# Tuning a Minibinder Surface for a DUF3310 Domain-Containing Protein

Target, a DUF3310 domain-containing protein from Lactobacillaceae: MKVKLDAVLEALTFASDDGSYYYNTKTGEIQYASSEFDGDLEYEELDENPDQYIELPGPFDIDDYSIMRDFINSLPAGDQQTDLANSIRGRGAFRSFRATLDRFGITDKWYTFKDDAYRQIAIDWCNDNHIEYEE

Starting minibinder, 90 residues: VSESSESSESYDKLLAFLQYLYRKFRERGDDDDEAVDRLEDKLMTVVRRFKKPPKLSELAKKEFKTVMKDGKSNEELIEVLEKIIEAVKQ

A model of the two together, with the target as the first chain:
Amino acid sequence: MKVKLDAVLEALTFASDDGSYYYNTKTGEIQYASSEFDGDLEYEELDENPDQYIELPGPFDIDDYSIMRDFINSLPAGDQQTDLANSIRGRGAFRSFRATLDRFGITDKWYTFKDDAYRQIAIDWCNDNHIEYEE
Amino acid sequence: VSESSESSESYDKLLAFLQYLYRKFRERGDDDDEAVDRLEDKLMTVVRRFKKPPKLSELAKKEFKTVMKDGKSNEELIEVLEKIIEAVKQ
């Protein structure tokens, strides 16, 4: 059974701190379980069938600051790199980073880079769990 | 087999996630600036990922951009999110 890589990427993108996404090895579907919000997977089902489900990475398993640093380091030395590096220091780092990207007009370049990084995380997760995937 | 319903399914998941964010913003107060910053980034990531936002109005996009730049209150973010949700539903 093969999972669509885009479905894994989508689940990583929608990941939240109030629930978790799971790969159902019997159906090939990605399902959501949460104690706070409605999902399509109940915790009782998970408890009764622990071998059927493989948990996807959550928001705390993905280091967005590391991805931001990698993006910054990918830029040529200059004002863009310097100002972006300064923008992620201290409070409101995400808002400051976005404002700096917008000022330099490179917001699309960042989101392409971030999507590529998340795609690699999805691939690594599949490989680590011996899940075959398709593009 | 790729079907046109895959595009429709993507919009349904987008709508569900936007409604999830709406509930989270309503349940969180303004006194957790780091949590709000992370939720704003999450919303921005989703909006940018969908390169065909056919249900977003130009006005809603403009208001969202202004609110996100100025670090507005949680209530103002909720208002913009409501406008985006309505645009996606259309």
């Amino acid at each position: 059974m093969k999972v669509k890589l885009d479905a894994v990427l989508e689940a990583l993108t929608f990941a939240s701190d109030d629930g978790s996404y799971y790969y159902n090895t019997k159906t090939g579907e990605i399902q959501y379980a949460s104690s706070e919000f409605d999902g399509d997977l109940e915790y009782e089902e998970l408890d009764e069938n622990p071998d059927q489900y493989i948990e996807l990475p959550g928001p705390f398993d993905i280091d967005d600051y590391s991805i931001m640093r990698d993006f910054i380091n990918s830029l040529p030395a200059g004002d863009q790199q310097t100002d972006l590096a300064n923008s992620i220091r201290g409070r409101g780092a995400f808002r400051s980073f976005r404002a700096t990207l917008d000022r330099f007009g490179i917001t699309d370049k960042w989101y392409t880079f971030k999507d590529d990084a998340y795609r690699q995380i999805a691939i690594d997760w599949c490989n680590d769990n011996h899940i075959e995937y398709e593009e | 087999v790729s079907e046109s319903s895959e595009s429709s399914e993507s919009y349904d998941k987008l709508l569900a996630f936007l409604q999830y964010l709406y509930r989270k913003f309503r349940e969180r107060g303004d006194d957790d600036d780091e949590a709000v910053d992370r939720l704003e980034d999450k919303l921005m990531t989703v909006v940018r990922r969908f390169k065909k936002p056919p249900k977003l109005s130009e006005l809603a996009k403009k208001e969202f951009k202004t609110v996100m730049k100025d670090g507005k209150s949680n209530e103002e973010l909720i208002e913009v999110l409501e406008k985006i949700i309505e645009a996606v539903k259309q």

Every structure, gain, loss and tie described here was computed, not measured at the bench.

The target's site mixed greasy and charged patches. F14, F37 and F94 offered aromatic surface. Acidic residues (E10, D17, D18, D108, D115) sat in some parts, and basic ones (R91, R95, R98, K114) in others.

The starting binder met this site with its first two helices. On helix 1, K13 paired with the target's E10, F17 lay against F14, and K24 paired with D17 and D18. On helix 2, D37, E40 and D41 faced the target's arginines, while R48 and R49 faced D108 and D115. Helix 3 made no steady contact. Each design below changed two binder residues of the best design so far.

## 1. F17L + T45S

F17, on helix 1, rested against the target's F14. T45, on helix 2, hydrogen-bonded to K114 and packed against it.

With F17L + T45S installed, the minibinder was predicted to prove an inferior binder, so the starting design remained the best so far. The model gave no reliable placement for either new side chain. Leucine is greasy but lacks an aromatic ring, and serine is smaller than threonine, so both contacts may have thinned.

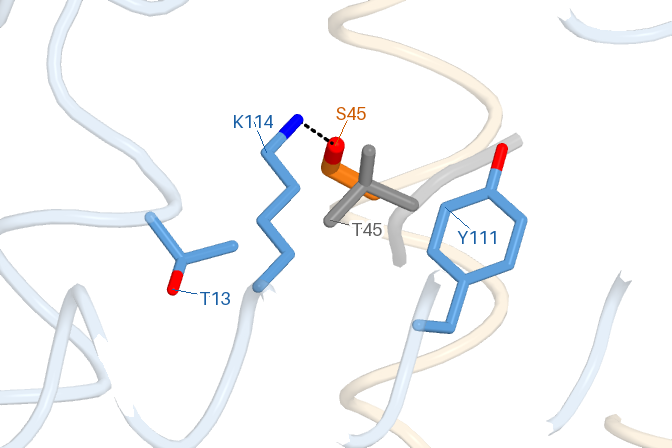
Close-up of T45S, with the old side chain gray, the new one orange, and the target's T13, Y111 and K114 blue. The close-ups each come from a single predicted structure, whose polar contacts are dashed; the text counts only contacts that most of the models share.

## 2. V36A + D37E

Both residues sat on helix 2. V36 only grazed the target's R95. D37 lay against G92 and F94, and its side chain hydrogen-bonded to the backbone of A93, F94 and R95.

Note: V36A + D37E was expected to weaken the complex with the target, and it was not carried forward. Neither new residue could be placed with confidence. Alanine is smaller than valine, and glutamate keeps the negative charge on a longer side chain; either change may have upset a close fit.

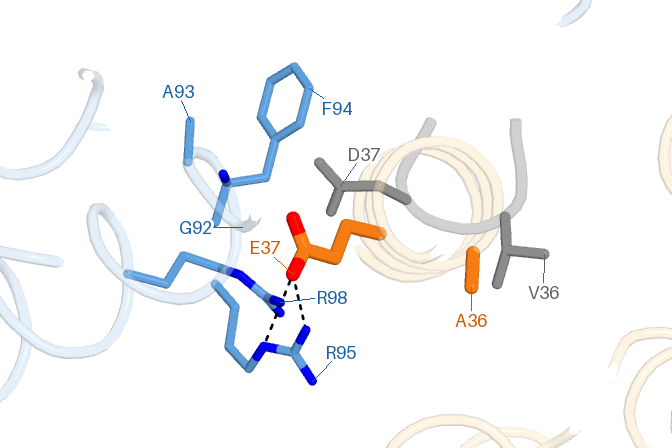
Close-up of V36A and D37E, with the target's G92, A93, F94, R95 and R98.

## 3. E40T + R49F

E40 formed salt bridges with the target's R95 and R98. Further along helix 2, R49 packed against T13 and formed a salt bridge with D115.

For the E40T + R49F variant, the interface with the target was predicted to bind worse, and the starting design stayed in place. The new contacts could not be read reliably. Both mutations removed a charge that had faced its opposite, which probably cost attraction.

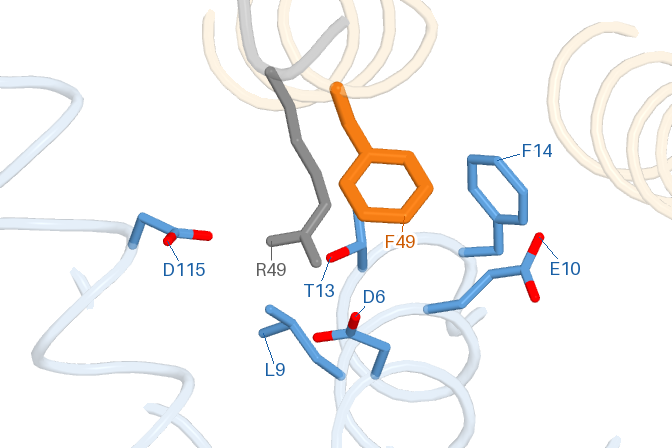
Close-up of R49F, with the target's D6, L9, E10, T13, F14 and D115.

## 4. D37I + R38D

D37 had the contacts with G92, F94 and the nearby backbone described above. Its neighbour R38 packed against F94.

When D37I + R38D was tested, it was predicted to come out level with the best design so far, and it was not adopted. The binder shifted on the target. I37 had no lasting contact, while D38 still lay against F94. The binder's D41 lost its salt bridge with R98 but gained hydrogen bonds to W110 and Y111; M44 lost its packing on R98, and R28 came near the like-charged R95. Gains and losses may have roughly cancelled.

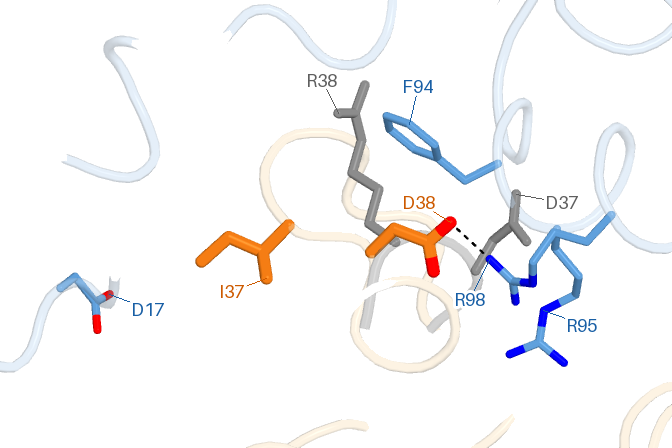
Close-up of D37I and R38D, with the old binder laid onto the new pose and the target's D17, F94, R95 and R98.

## 5. K13L + K42R

K13, on helix 1, formed a salt bridge with the target's E10 and packed against F14. K42, on helix 2, hydrogen-bonded to the backbone of A15.

With K13L + K42R installed, the minibinder was predicted to prove a superior binder, and it became the best design so far. L13 gave up the salt bridge but packed against F14, Y21 and Y32. R42 reached the backbone of both T13 and A15. A greasy side chain suits an aromatic cluster, and arginine has more hydrogen-bonding groups than lysine, though the pair cannot show which mutation mattered more.

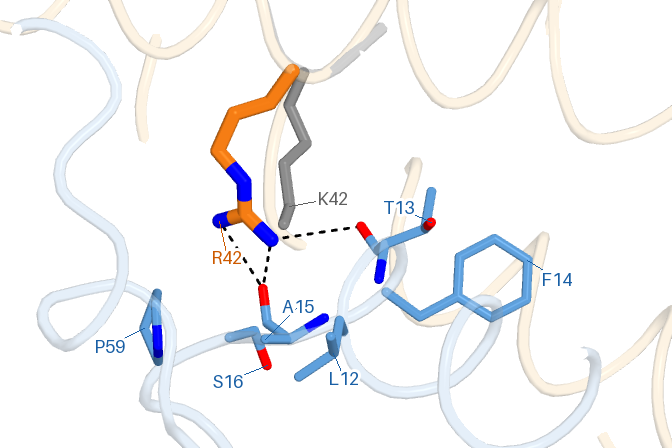
Close-up of K42R, with the target's L12, T13, F14, A15, S16 and P59.

## 6. D37L + F50L

In the new best design, D37 touched G92 and F94, hydrogen-bonded to the backbone of R95 and formed a salt bridge with R98. F50, near the end of helix 2, packed against F14.

Note: D37L + F50L was expected to weaken the complex with the target severely, so both mutations were dropped. Neither leucine had a trustworthy placement. The pair removed a negative charge near arginines and an aromatic ring near F14. Because D37I had come out level in another pairing, the lost charge alone may not account for the fall.

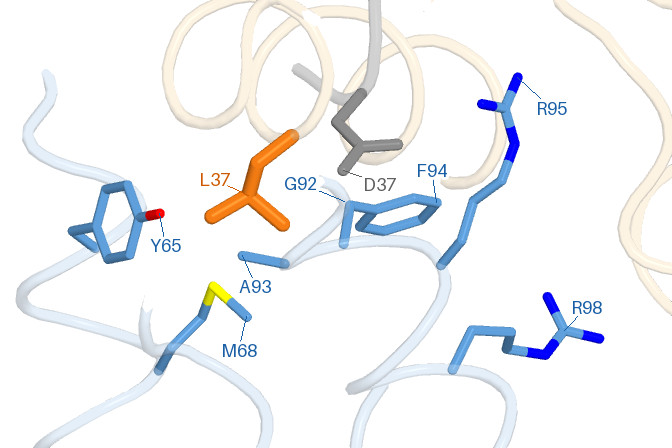
Close-up of D37L, with the target's Y65, M68, G92, A93, F94, R95 and R98.

## 7. A16I + R38Y

A16, on helix 1, made a small contact with the target's F37. R38, on helix 2, packed against F94.

For the A16I + R38Y variant, the interface with the target was predicted to bind better, and both mutations were kept. I16 touched Y32 as well as F37, Y38 stayed against F94, and the binder's Y20 gained packing on F37. Larger greasy and aromatic side chains probably suited these aromatic target residues, although the two mutations were not separated.

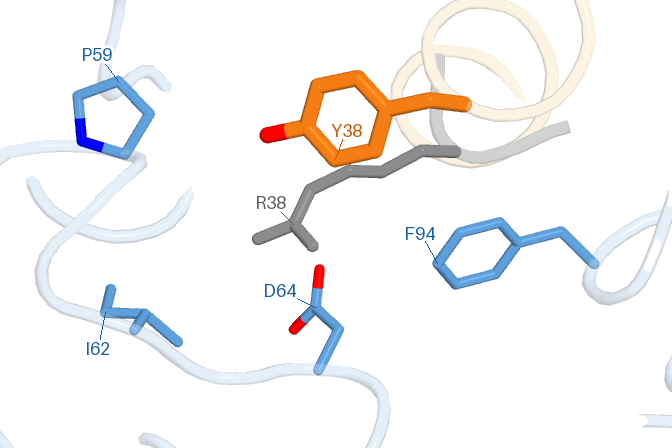
Close-up of R38Y, with the target's P59, I62, D64 and F94.

## 8. F17M + R23Y

F17 packed against the target's F14, while R23, also on helix 1, formed a salt bridge with D18.

When F17M + R23Y was tested, it was predicted to come out far behind the best design so far, which stayed unchanged. M17 still touched F14, and Y23 swapped its salt bridge for packing on F37. Elsewhere, L14 lost F14, while I16 and Q19 lost F37. The missing charge pair and thinner greasy contacts together offer a likely reason.

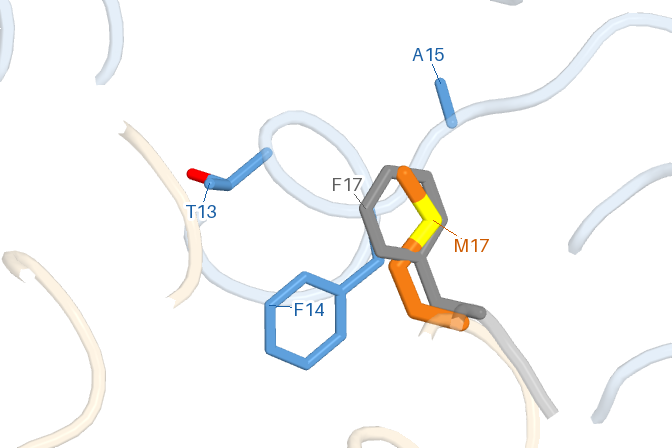
Close-up of F17M, with the target's T13, F14 and A15.

## 9. F17I + Y20T

F17 again started against F14. Y20, one helical turn along, packed against S16, D18 and F37 and hydrogen-bonded to D17.

With F17I + Y20T installed, the minibinder was predicted to prove a far inferior binder, and neither mutation was kept. No dependable contacts could be assigned to the new residues. Both mutations removed an aromatic ring from a surface rich in aromatic partners, a plausible cause.

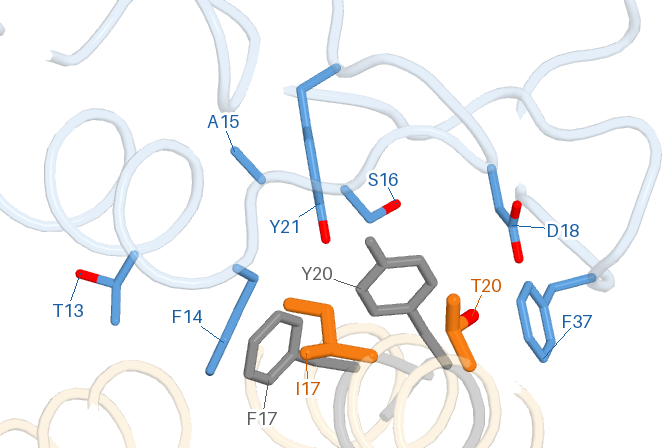
Close-up of F17I and Y20T, laid onto the earlier design's pose, with the target's T13, F14, A15, S16, D18, Y21 and F37.

## 10. R42L + R49G

R42 hydrogen-bonded to the backbone of T13 and A15. R49 hydrogen-bonded to T13, packed against it, and formed a salt bridge with D115.

Note: R42L + R49G was expected to weaken the complex with the target by a wide margin, so both arginines were retained. The replacements had no reliable placement. Leucine's side chain cannot hydrogen-bond, and glycine has no side chain to carry a charge, so polar contacts at both positions were probably lost.

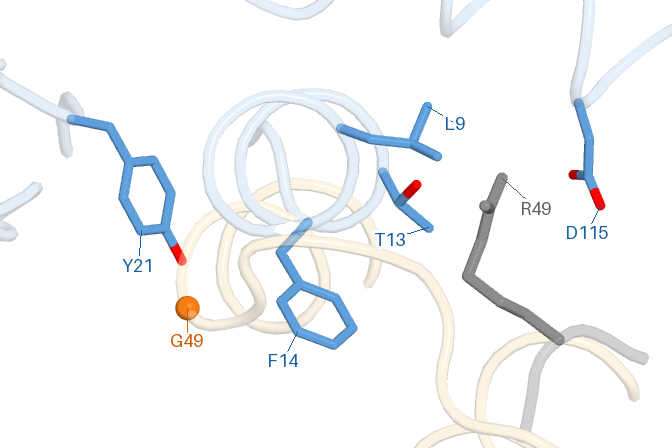
Close-up of R49G, laid onto the earlier design's pose, with the target's L9, T13, F14, Y21 and D115.

## 11. F17M + Y38F

F17 packed against F14 from helix 1, and Y38 packed against F94 from helix 2.

For the F17M + Y38F variant, the interface with the target was predicted to bind far worse, and the best design so far held its place. M17 kept touching F14, but F38 made only glancing contact with F94. R23 gained packing on F37, while I16 and Q19 lost theirs, and T45 no longer packed against K114. The weaker greasy contact may have contributed, but does not clearly explain so large a drop.

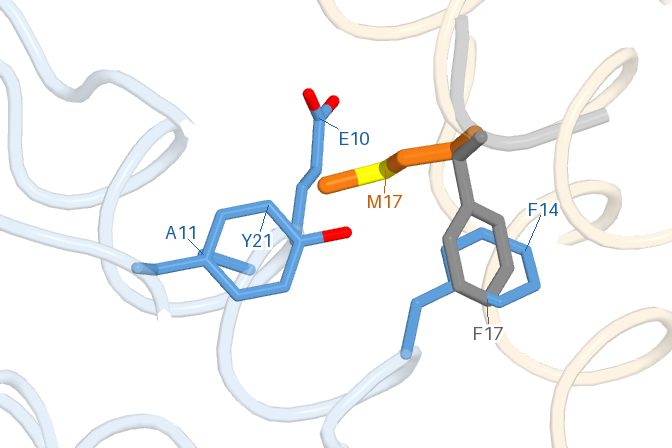
Close-up of F17M, with the old binder laid onto the new pose and the target's E10, A11, F14 and Y21.

## 12. E34Y + D37E

E34, at the start of helix 2, packed against the target's R91, formed a salt bridge with it, and hydrogen-bonded to the backbone of G92. D37 had its usual contacts with G92, F94 and the backbone from A93 to R95.

When E34Y + D37E was tested, it was predicted to come out far behind the best design so far, and it was set aside. Y34 turned to Y65 and F94. E37 still touched G92 and F94 and hydrogen-bonded to the backbone of G92 and A93. The backbone of the binder's K72 gained a hydrogen bond to R95, but R49 lost its bond to T13. Losing the negative charge opposite R91 is one likely cost.

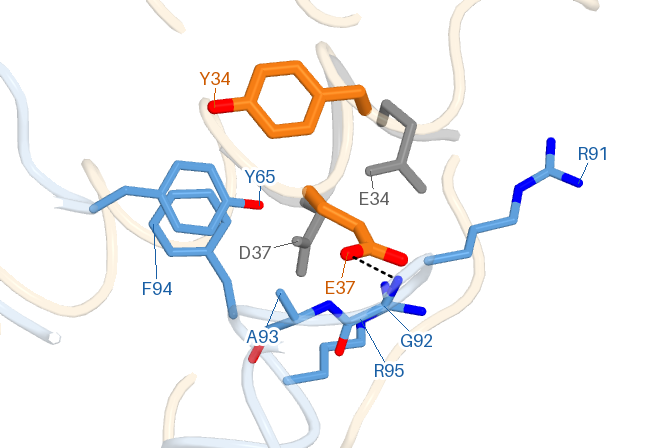
Close-up of E34Y and D37E, with the target's Y65, R91, G92, A93, F94 and R95.

## 13. I16V + T45D

I16 packed against Y32 and F37. T45 hydrogen-bonded to K114 and packed against it.

With I16V + T45D installed, the minibinder was predicted to prove an inferior binder, and I16 and T45 were kept. Yet V16 touched the same two residues, and D45 formed a salt bridge with K114. R23 gained packing on F37 and R48 a salt bridge with D115; only Q19 lost its contact with F37. These contacts do not explain the result.

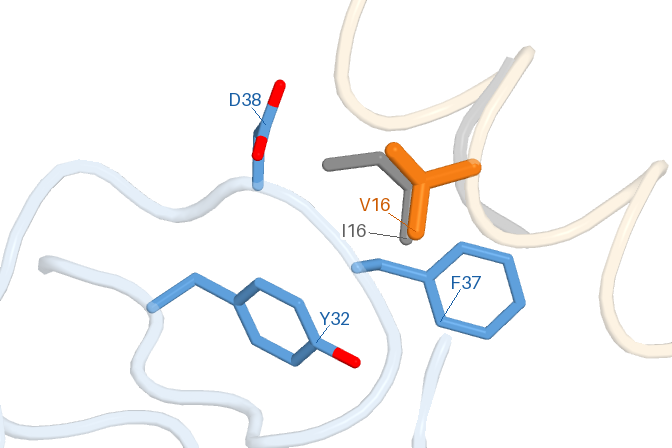
Close-up of I16V, with the target's Y32, F37 and D38.

## 14. D37E + Y38R

D37 held G92, F94 and the nearby backbone, while Y38 packed against F94.

Note: D37E + Y38R was expected to weaken the complex with the target, so it was not carried forward. E37 and R38 largely preserved the local contacts. The binder's E34, however, lost its packing and salt bridge with R91 and its hydrogen bond to the backbone of G92. That lost charge pairing is a likely part of the cause.

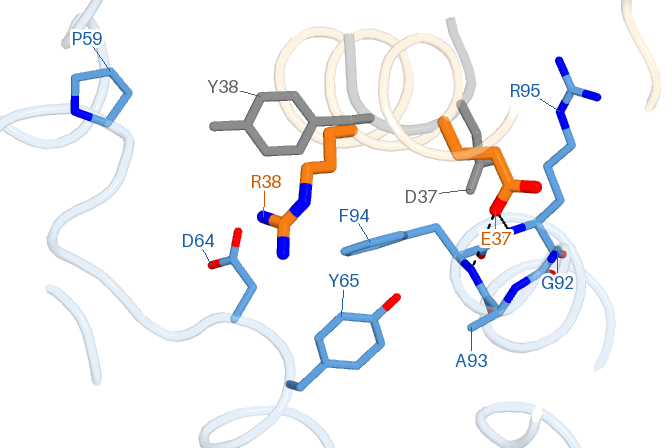
Close-up of D37E and Y38R, with the target's P59, D64, Y65, G92, A93, F94 and R95.

## 15. I16K + Y38D

I16 packed against Y32 and F37, and Y38 against F94.

For the I16K + Y38D variant, the interface with the target was predicted to bind far worse, and both mutations were rejected. K16 hydrogen-bonded to the backbone of the target's D38, while the binder's own D38 only brushed F94. R23 gained packing on F37, but Y20 lost it. R49 lost its hydrogen bond to T13 and came near the like-charged R119. Charged side chains probably served these aromatic surfaces poorly.

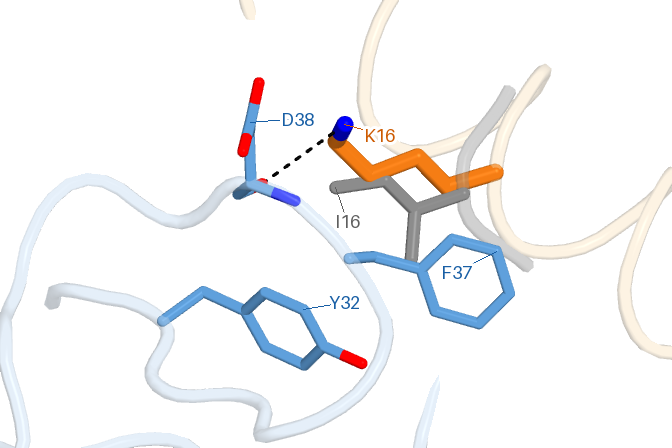
Close-up of I16K, with the target's Y32, F37 and D38.

## 16. K65E + K72L

K65, on helix 3, and K72, in the following loop, had no steady contact with the target.

When K65E + K72L was tested, it was predicted to come out ahead of the best design so far, and both mutations were adopted. E65 still touched nothing, and L72 made only slight contact with R95. Nearby, the binder's D70 gained a salt bridge with R98. Removing two positive charges may have suited the target's arginine-rich side, though the contacts leave this uncertain.

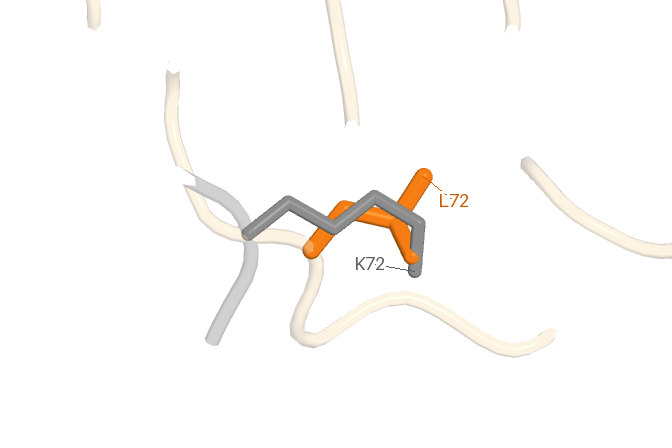
Close-up of K72L, with no target residue close enough to be drawn.

## The final design

The overall best design carried K13L, K42R, A16I, R38Y, K65E and K72L, and was predicted to bind far better than the starting design.

Final minibinder: VSESSESSESYDLLLIFLQYLYRKFRERGDDDDEAVDYLEDRLMTVVRRFKKPPKLSELAKKEFETVMKDGLSNEELIEVLEKIIEAVKQ

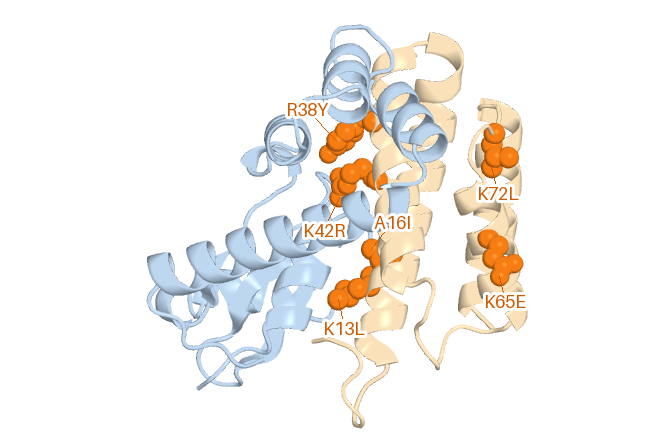
The whole final complex, with the target pale blue, the binder pale orange, and the side chains that differ from the start shown as orange spheres.

## What this target wants from a binder

The predictions favor greasy and aromatic side chains on helix 1. Leucine at 13 and isoleucine at 16 faced F14, Y21, Y32 and F37, while F17 and Y20 completed the surface. Leucine, isoleucine and methionine at 17 all appeared in losing pairs, as did valine and lysine at 16. R23 and K24 matched the acidic D17 and D18.

On helix 2, they favor acids at 34, 40 and 41 opposite the target's arginines, and arginines at 42, 48 and 49 near its backbone and acidic residues. Tyrosine at 38 suited F94 better than the alternatives tried, though always in combination. T45 was best left alone: even an aspartate that paired with K114 was part of a loss. F50 belonged against F14.

D37 needs a more careful reading. Glutamate and leucine there appeared only in losing designs, but isoleucine came out level in a shifted pose, so aspartate looks favored rather than essential.

The main things to avoid are charges facing the aromatic cluster, loss of aromatic rings near F14 and F37, and loss of charges that already face their opposites. Because mutations always came in pairs, no single one has proven credit or blame; testing them separately would be the natural next step.